Substitutions in a minibinder against a hemerythrin-like protein

The target is a hemerythrin-like metal-binding protein from Eubacteriales: MFKWNENYRTGIEVVDEQHKKLIDIGAKLEDMLYAGDSLDYYDYIMETINELKDYADYHFTFEEKLMREHDYPELEEHRMEHLYFIKRIDRLAMEDIDSRQVSVISETLDFLARWLFSHILNSDMKYADFLKRKSG

The starting design is a 70-residue minibinder: NKMVSKKKVRKILFSMFRDDIKNEDDEGLDFLVDGMDIVLENPDDFGISEEAEEEIESIVKQFREYRAAQ

Here is the predicted structure of the unmutated complex.
Amino acid sequence: MFKWNENYRTGIEVVDEQHKKLIDIGAKLEDMLYAGDSLDYYDYIMETINELKDYADYHFTFEEKLMREHDYPELEEHRMEHLYFIKRIDRLAMEDIDSRQVSVISETLDFLARWLFSHILNSDMKYADFLKRKSG
Amino acid sequence: NKMVSKKKVRKILFSMFRDDIKNEDDEGLDFLVDGMDIVLENPDDFGISEEAEEEIESIVKQFREYRAAQ
Repeated sequence: MFKWNENYRTGIEVVDEQHKKLIDIGAKLEDMLYAGDSLDYYDYIMETINELKDYADYHFTFEEKLMREHDYPELEEHRMEHLYFIKRIDRLAMEDIDSRQVSVISETLDFLARWLFSHILNSDMKYADFLKRKSG
Repeated sequence: NKMVSKKKVRKILFSMFRDDIKNEDDEGLDFLVDGMDIVLENPDDFGISEEAEEEIESIVKQFREYRAAQ
């Protein structure tokens, strides 16, 4: 379920706004899956999956630059998590036409939501805490 | 040595797959194996060692043999 929760707030305003945007795109995709069981929406669903990938790539690039500029020691481990998420979206976006079942897409999207929130709550909070200590 | 490598492999897998591991039914494990295949298909991108690659391949093989027996 793509829904903002205040527990996701890292305290870095620009990052929090980008997380909200990622969540909004995911929620848009969820709404499409809920609104129709028709295969006529499949192309719109795939287009929105690509929008999610493009924004995730933009957001992760921003975070990695921020971490690099502040010499965050676990940048490479963090980048691996980002790469995994992007590759997972790629697999979803390349799904075979014969697997046009809305339920399969919905299950994968639910996984992506859970993964994203776990990533925010664990990995993003860790670098956010590092940046707070460095600024003191 | 192998103990140090095993610990590092476990840390990498936990970091990448922690939510996949939370799904303990067979369908959740299918998602985990699919995620491991992504790493195996892109080993240079993830910067994993040959030893880590072999561990992941072993896990994937064991799970697939388990599923085939169902």

The site lies along two helical stretches of the target, where Met80, Leu83, Tyr84, Phe111 and Trp115 offer hydrophobic surface beside charged residues such as Glu81, Lys87, Arg88 and Arg91. Every structure and every effect on binding described here is computed, not measured. Each variant is made from, and compared with, the current lead, initially the starting design.

Ile38→Val shortens a side chain in the binder's third helix that rests against target Lys87, Arg88 and Arg91. Computed binding goes down. No reliable pose emerges, but the missing methyl group may have helped cover the aliphatic stems of those basic residues.

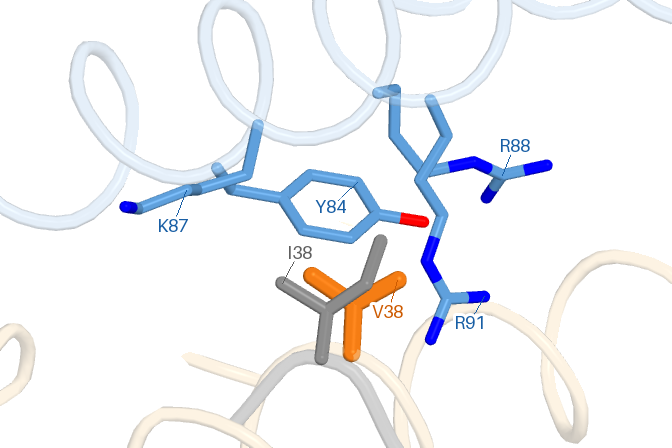
Ile38→Val, with the old side chain in gray, the new one in orange, and target Tyr84, Lys87, Arg88 and Arg91 in blue. These views use one predicted model apiece and draw its polar contacts as dashes; a bond that most other predictions lack is treated as absent in the text.

Lys11→His changes a residue in the binder's first helix that has no consistent target partner. Predicted affinity stays about level, and the substitution is not kept. The variant's placement is uncertain, though the result suits a position that contributes little.

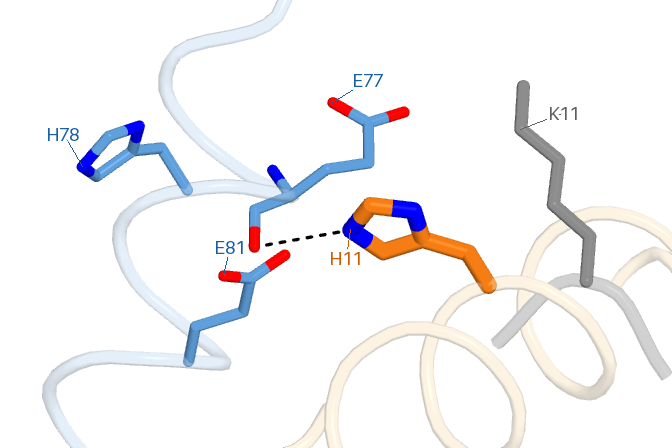
Lys11→His, with target Glu77, His78 and Glu81.

Phe31→Gln replaces a third-helix ring that lies against target Glu107 and Thr108, while its backbone hydrogen-bonds to Arg88. The calculation shows no real preference, so phenylalanine stays. Glutamine keeps the backbone bond, adds a side-chain hydrogen bond to target Arg88 and meets Phe111, which plausibly offsets losing the ring.

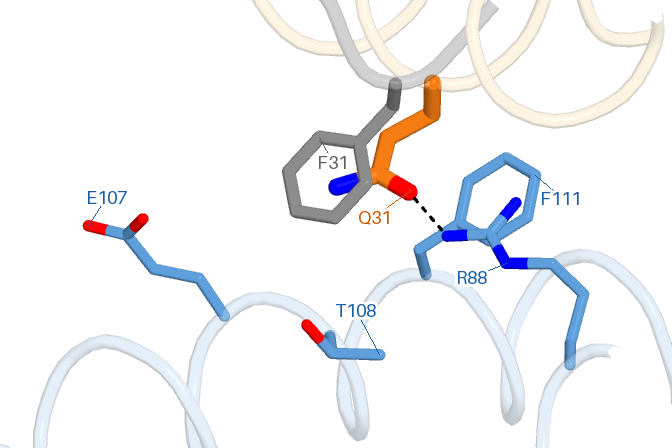
Phe31→Gln, with target Arg88, Glu107, Thr108 and Phe111.

In the binder's second helix, Asp19→Thr removes the charge from a residue hydrogen-bonded to target Ser118. Computed binding is essentially unchanged, and the current lead stands. Threonine preserves that bond and touches target Arg114, while binder Asn42 loses its hydrogen bond to target Lys87. A small polar group seems sufficient here.

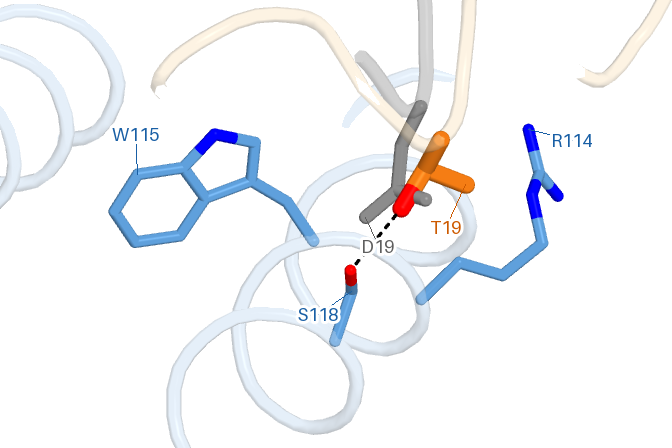
Asp19→Thr, with target Arg114, Trp115 and Ser118.

Phe46→Trp enlarges a binder loop residue nestled among target Met80, Leu83 and Tyr84. Predicted affinity falls. The complex cannot be modelled with confidence, so it is only an inference that the indole is too bulky for this hydrophobic patch.

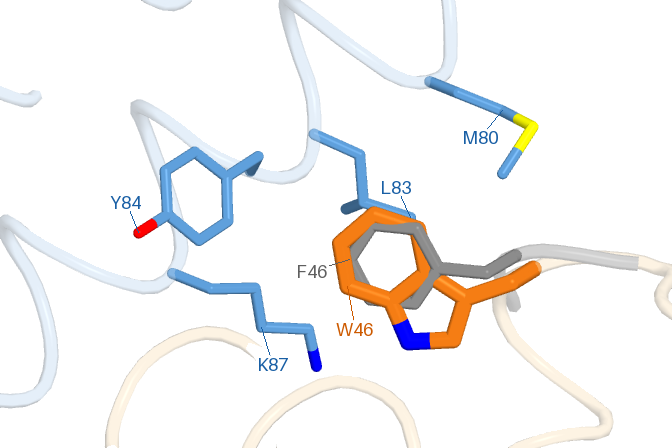
Phe46→Trp, with target Met80, Leu83, Tyr84 and Lys87.

Glu41→Arg reverses a charge on the binder's third helix, at a residue that just grazes target Arg91. The calculation disfavors it and settles on no dependable pose. Repulsion from the target's basic patch is a reasonable suspect.

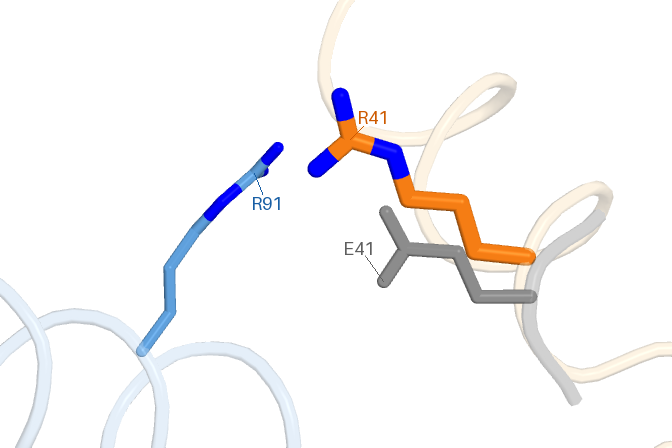
Glu41→Arg, with target Arg91.

Gly47→Asn adds a side chain at a binder loop position with no lasting target contact. Computed binding goes up, and this variant becomes the current lead. Asparagine only brushes target Glu76 and Met80. Elsewhere, binder Phe46 gains contact with target Lys87, binder Phe31 trades packing against target Glu107 for Arg88, and binder Asn42 loses its hydrogen bond to target Lys87. The benefit may come as much from this resettling as from the amide itself.

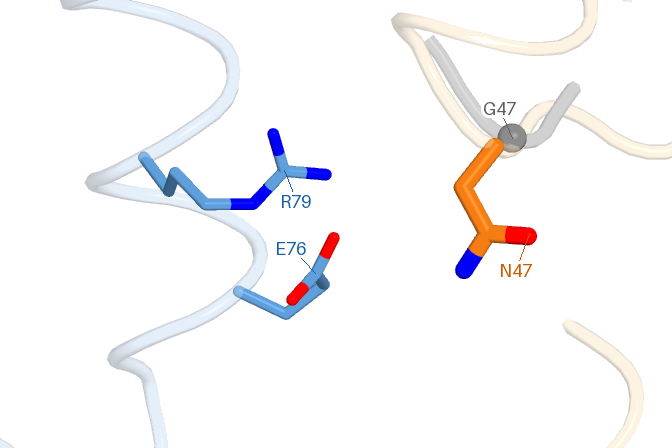
Gly47→Asn, with target Glu76 and Arg79.

Glu41→Ser removes a binder carboxylate that, in the current lead, forms a salt bridge with target Arg91. Predicted affinity drops, and the pose is left unresolved. Since both arginine and serine fare worse than glutamate, the negative charge probably matters.

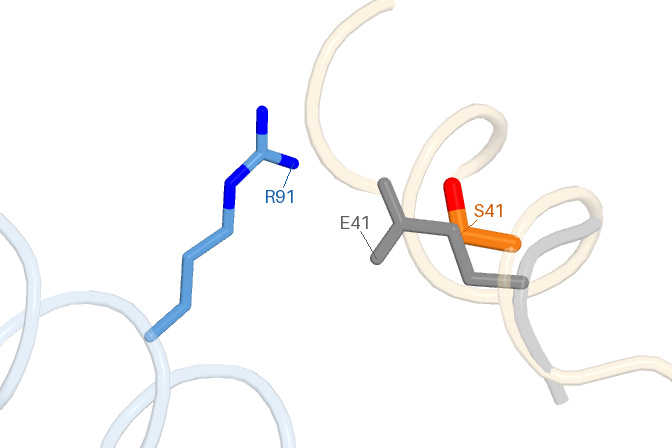
Glu41→Ser, with target Arg91.

Asp19→Leu puts a hydrophobic side chain where the binder's aspartate now contacts target Arg114 and Trp115 and hydrogen-bonds to Ser118. Computed binding goes down. Leucine retains only the Arg114 contact. Binder Arg18 also loses its salt bridge to target Glu81, and binder Asp20 its links to target Tyr84 and Arg88, despite some new packing elsewhere. Threonine kept the Ser118 bond and was tolerated, so leucine's inability to form it is a likely cause.

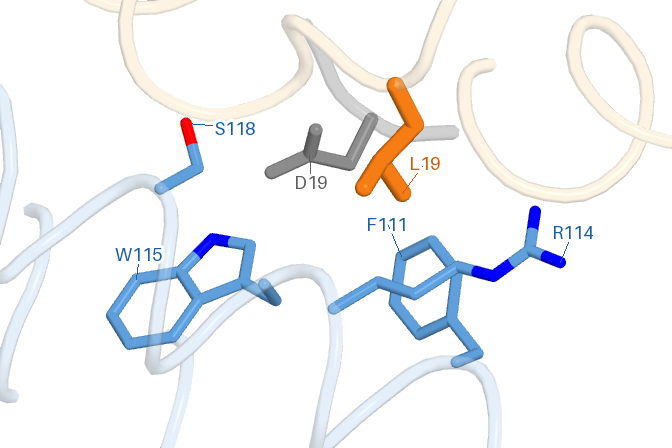
Asp19→Leu, with target Phe111, Arg114, Trp115 and Ser118.

Asn23→Glu adds a charge to the binder's second helix, at a residue with no regular contact across the interface. Predicted affinity falls sharply. There is no trustworthy pose, and the known contacts do not explain the loss.

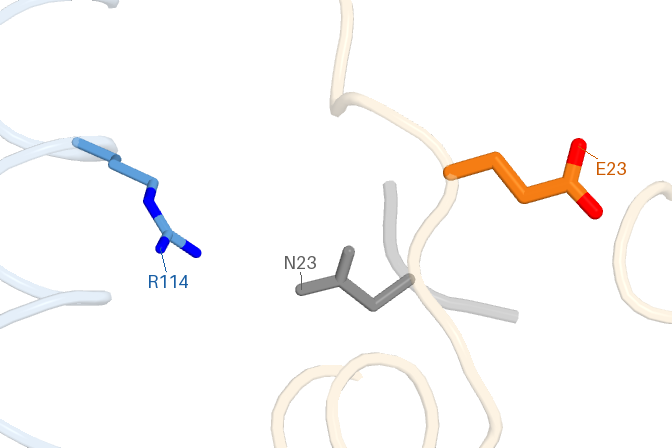
Asn23→Glu, with target Arg114.

Met16→Ile places a branched side chain in the loop after the binder's first helix, where methionine currently leans on target Tyr84. The calculation strongly favors it, making this variant, which also carries Asn47, the current lead. The binder shifts its pose. Its Ile16 lies against target Arg114 and Trp115, with a backbone hydrogen bond to Arg114, while binder Asn1 reaches target Glu76 and binder Val4 reaches both Glu76 and Glu77. In exchange, binder Ser15 and Arg18 let go of target Glu81, and binder Phe17 leaves target Tyr84. The shorter, stiffer side chain appears to support a better seating of the whole binder.

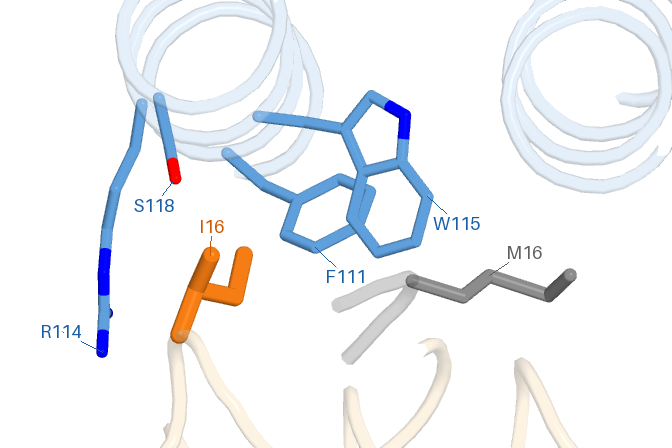
Met16→Ile, with the old binder laid onto the new pose beside target Phe111, Arg114, Trp115 and Ser118.

Ile12→Val trims a first-helix residue that contacts target Glu77, Met80, Glu81 and Trp115. Computed binding goes down steeply. Valine has no stable target contact, and the pose moves: binder Ile16 and Phe17 now meet target Tyr84, while the binder's N-terminus loses some packing and its Lys8 loses a salt bridge to target Glu74. Isoleucine's full reach seems necessary to hold the current lead's arrangement.

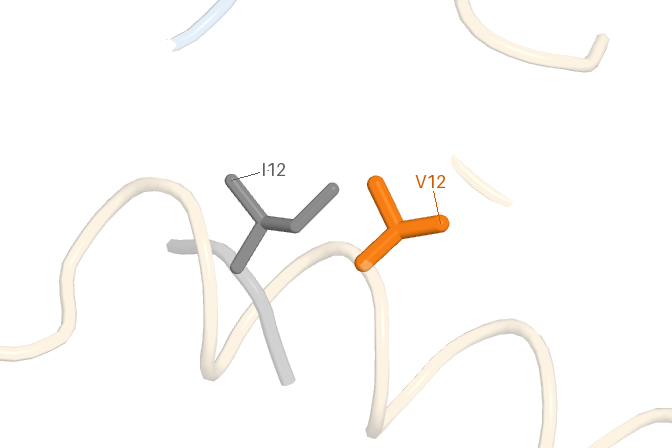
Ile12→Val, with the old binder laid onto the new pose and no target residue near enough to draw.

Val39→Phe introduces a ring at a third-helix position in light contact with target Tyr84. This variant is heavily disfavored by the calculation. The ring does settle against Tyr84, as do binder Ile16 and Phe17, but the binder's N-terminal residues lose packing with target Glu76 and Glu77. Extra bulk here may disturb the fit farther along the interface.

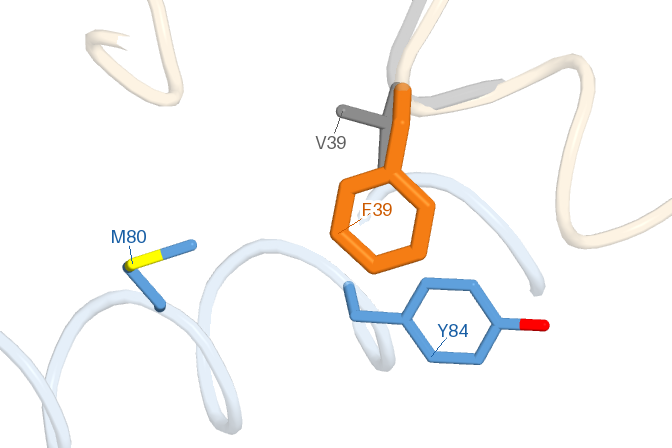
Val39→Phe, with target Met80 and Tyr84.

Gly35→Ala adds a methyl group where the binder's third helix skims target Tyr84 and Arg88. Predicted affinity falls a long way, with no convincing placement of the binder. Glycine may allow a close approach that leaves no room for a side chain.

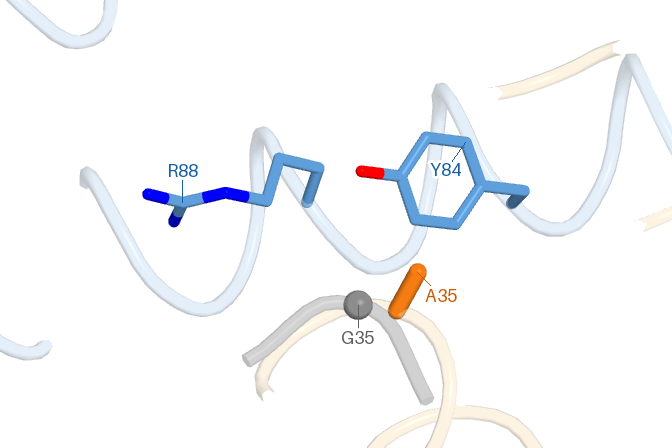
Gly35→Ala, with target Tyr84 and Arg88.

Asn1→Gln lengthens the binder's N-terminal residue, which sits against target Glu76. Computed binding holds roughly steady, and asparagine is retained. Glutamine finds no persistent partner, while the backbone of binder Asp45 gains a hydrogen bond to target Arg79. The terminal contact looks dispensable, or at least easily compensated.

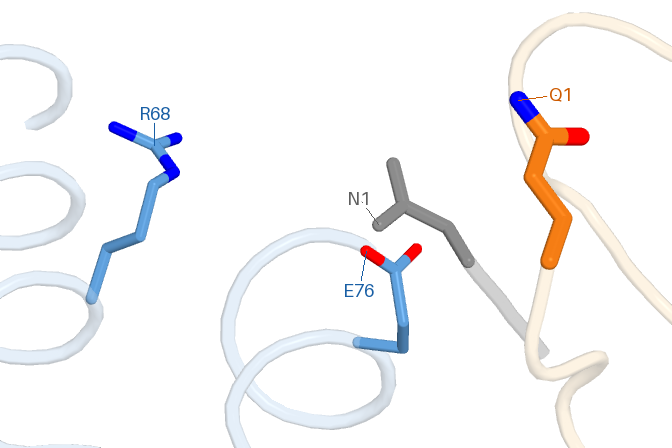
Asn1→Gln, with target Arg68 and Glu76.

Asp20→Ser takes away the second-helix carboxylate that now pairs with target Arg114. The result is a large fall in predicted affinity. The new geometry is uncertain, but serine cannot form a salt bridge, which is the simplest explanation.

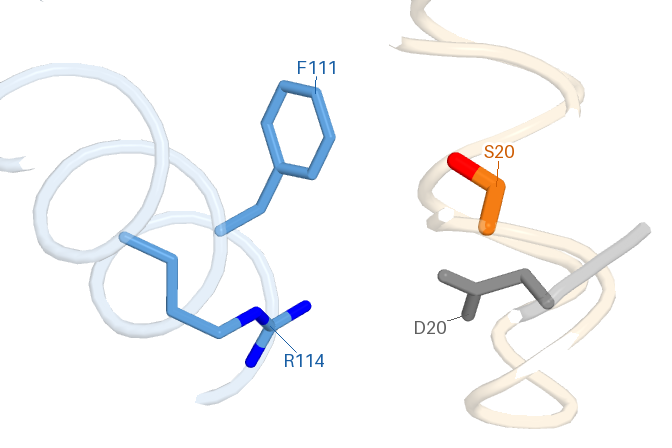
Asp20→Ser, with target Phe111 and Arg114.

Leu13→Phe enlarges a first-helix residue lying on target Met80 and Tyr84. Computed binding goes down markedly. Phenylalanine keeps both partners and adds target Trp115, yet neighboring binder Ile12 loses target Glu77 and Met80. The ring probably gains its contact by displacing a more valuable one.

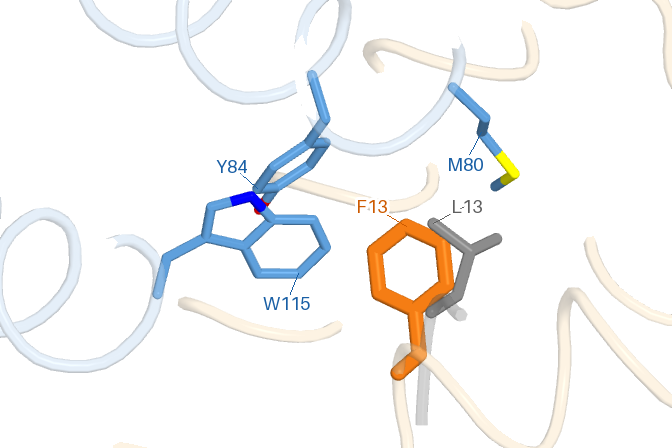
Leu13→Phe, with target Met80, Tyr84 and Trp115.

Val39→Ile adds a single carbon to the binder residue that lightly meets target Tyr84. The calculation strongly disfavors the change. Isoleucine makes fuller contact with Tyr84, but binder Val4 and Leu13 come off target Met80, and binder Lys8 loses its salt bridge to target Glu74. Together with the phenylalanine result, this suggests that even modest growth here unseats other parts of the binder.

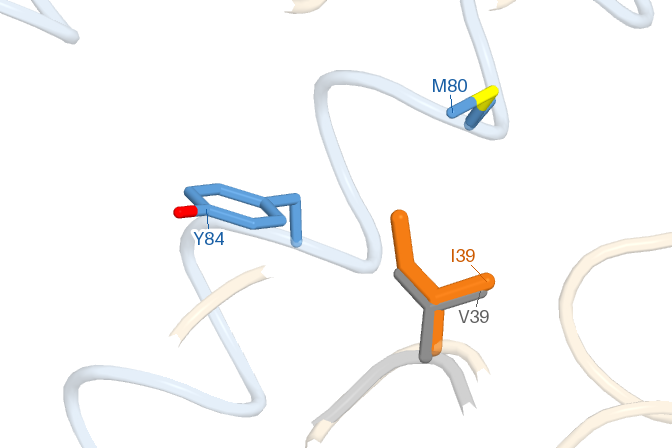
Val39→Ile, with target Met80 and Tyr84.

Ile38→Trp sets a large aromatic group where the binder's isoleucine lies across target Lys87, Arg88 and Arg91. Predicted affinity drops steeply, and no pose is well supported. With valine also disfavored, the position seems to need something close to isoleucine's size and shape.

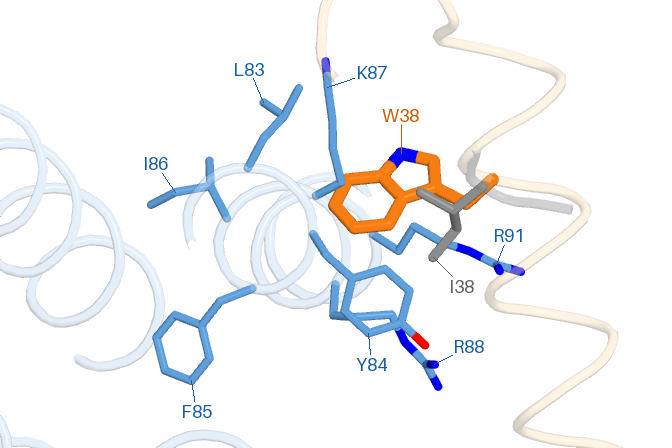
Ile38→Trp, with the variant laid onto the earlier design's pose beside target Leu83, Tyr84, Lys87, Arg88 and Arg91.

The best design overall is Met16→Ile/Gly47→Asn, with computed binding far above that of the starting design and a confidently predicted interface. Its sequence is: NKMVSKKKVRKILFSIFRDDIKNEDDEGLDFLVDGMDIVLENPDDFNISEEAEEEIESIVKQFREYRAAQ

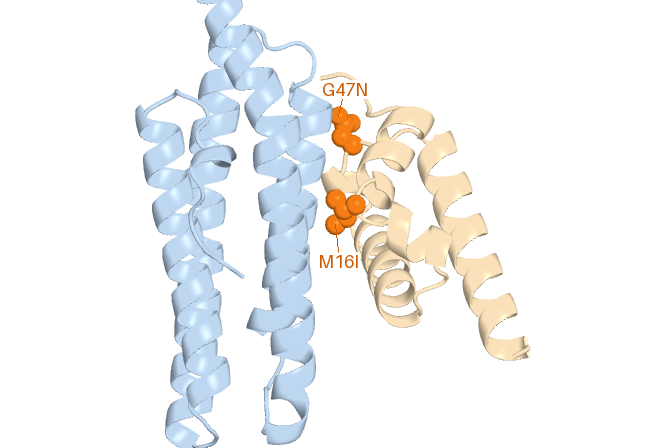
The whole final complex, with the target in pale blue, the binder in pale orange and the Met16→Ile/Gly47→Asn side chains as orange spheres.

Against this target, the predictions favor a closely fitted hydrophobic center. Binder Ile12, Leu13 and Phe46 gather around target Met80, with Leu13 and Phe46 also covering target Tyr84. Binder position 16 does best of the residues tried with branched isoleucine, against target Arg114 and Trp115, and position 38 prefers isoleucine across the target's basic patch. Facing target Tyr84, the calculation favors keeping the binder small, with glycine at 35 and valine at 39.

Around that center, the predictions favor complementary polar groups: binder acids at 20 and 41 toward target Arg114 and Arg91, and asparagine at 47, which hydrogen-bonds to target Glu76 in the final model. That model also pairs binder Lys2, Lys8 and Asp45 with target Glu77, Glu74 and Lys87, respectively, although no variant tests these directly. Binder positions 1, 11 and 31 tolerate the substitutions tried, and 19 accepts threonine but not leucine. The changes to avoid, by these predictions, are trimming the binder's isoleucines at 12 or 38, removing its acids at 20 or 41, placing glutamate at 23, and adding bulk at 13, 35, 38, 39 or 46, even where the larger side chain gains a contact of its own.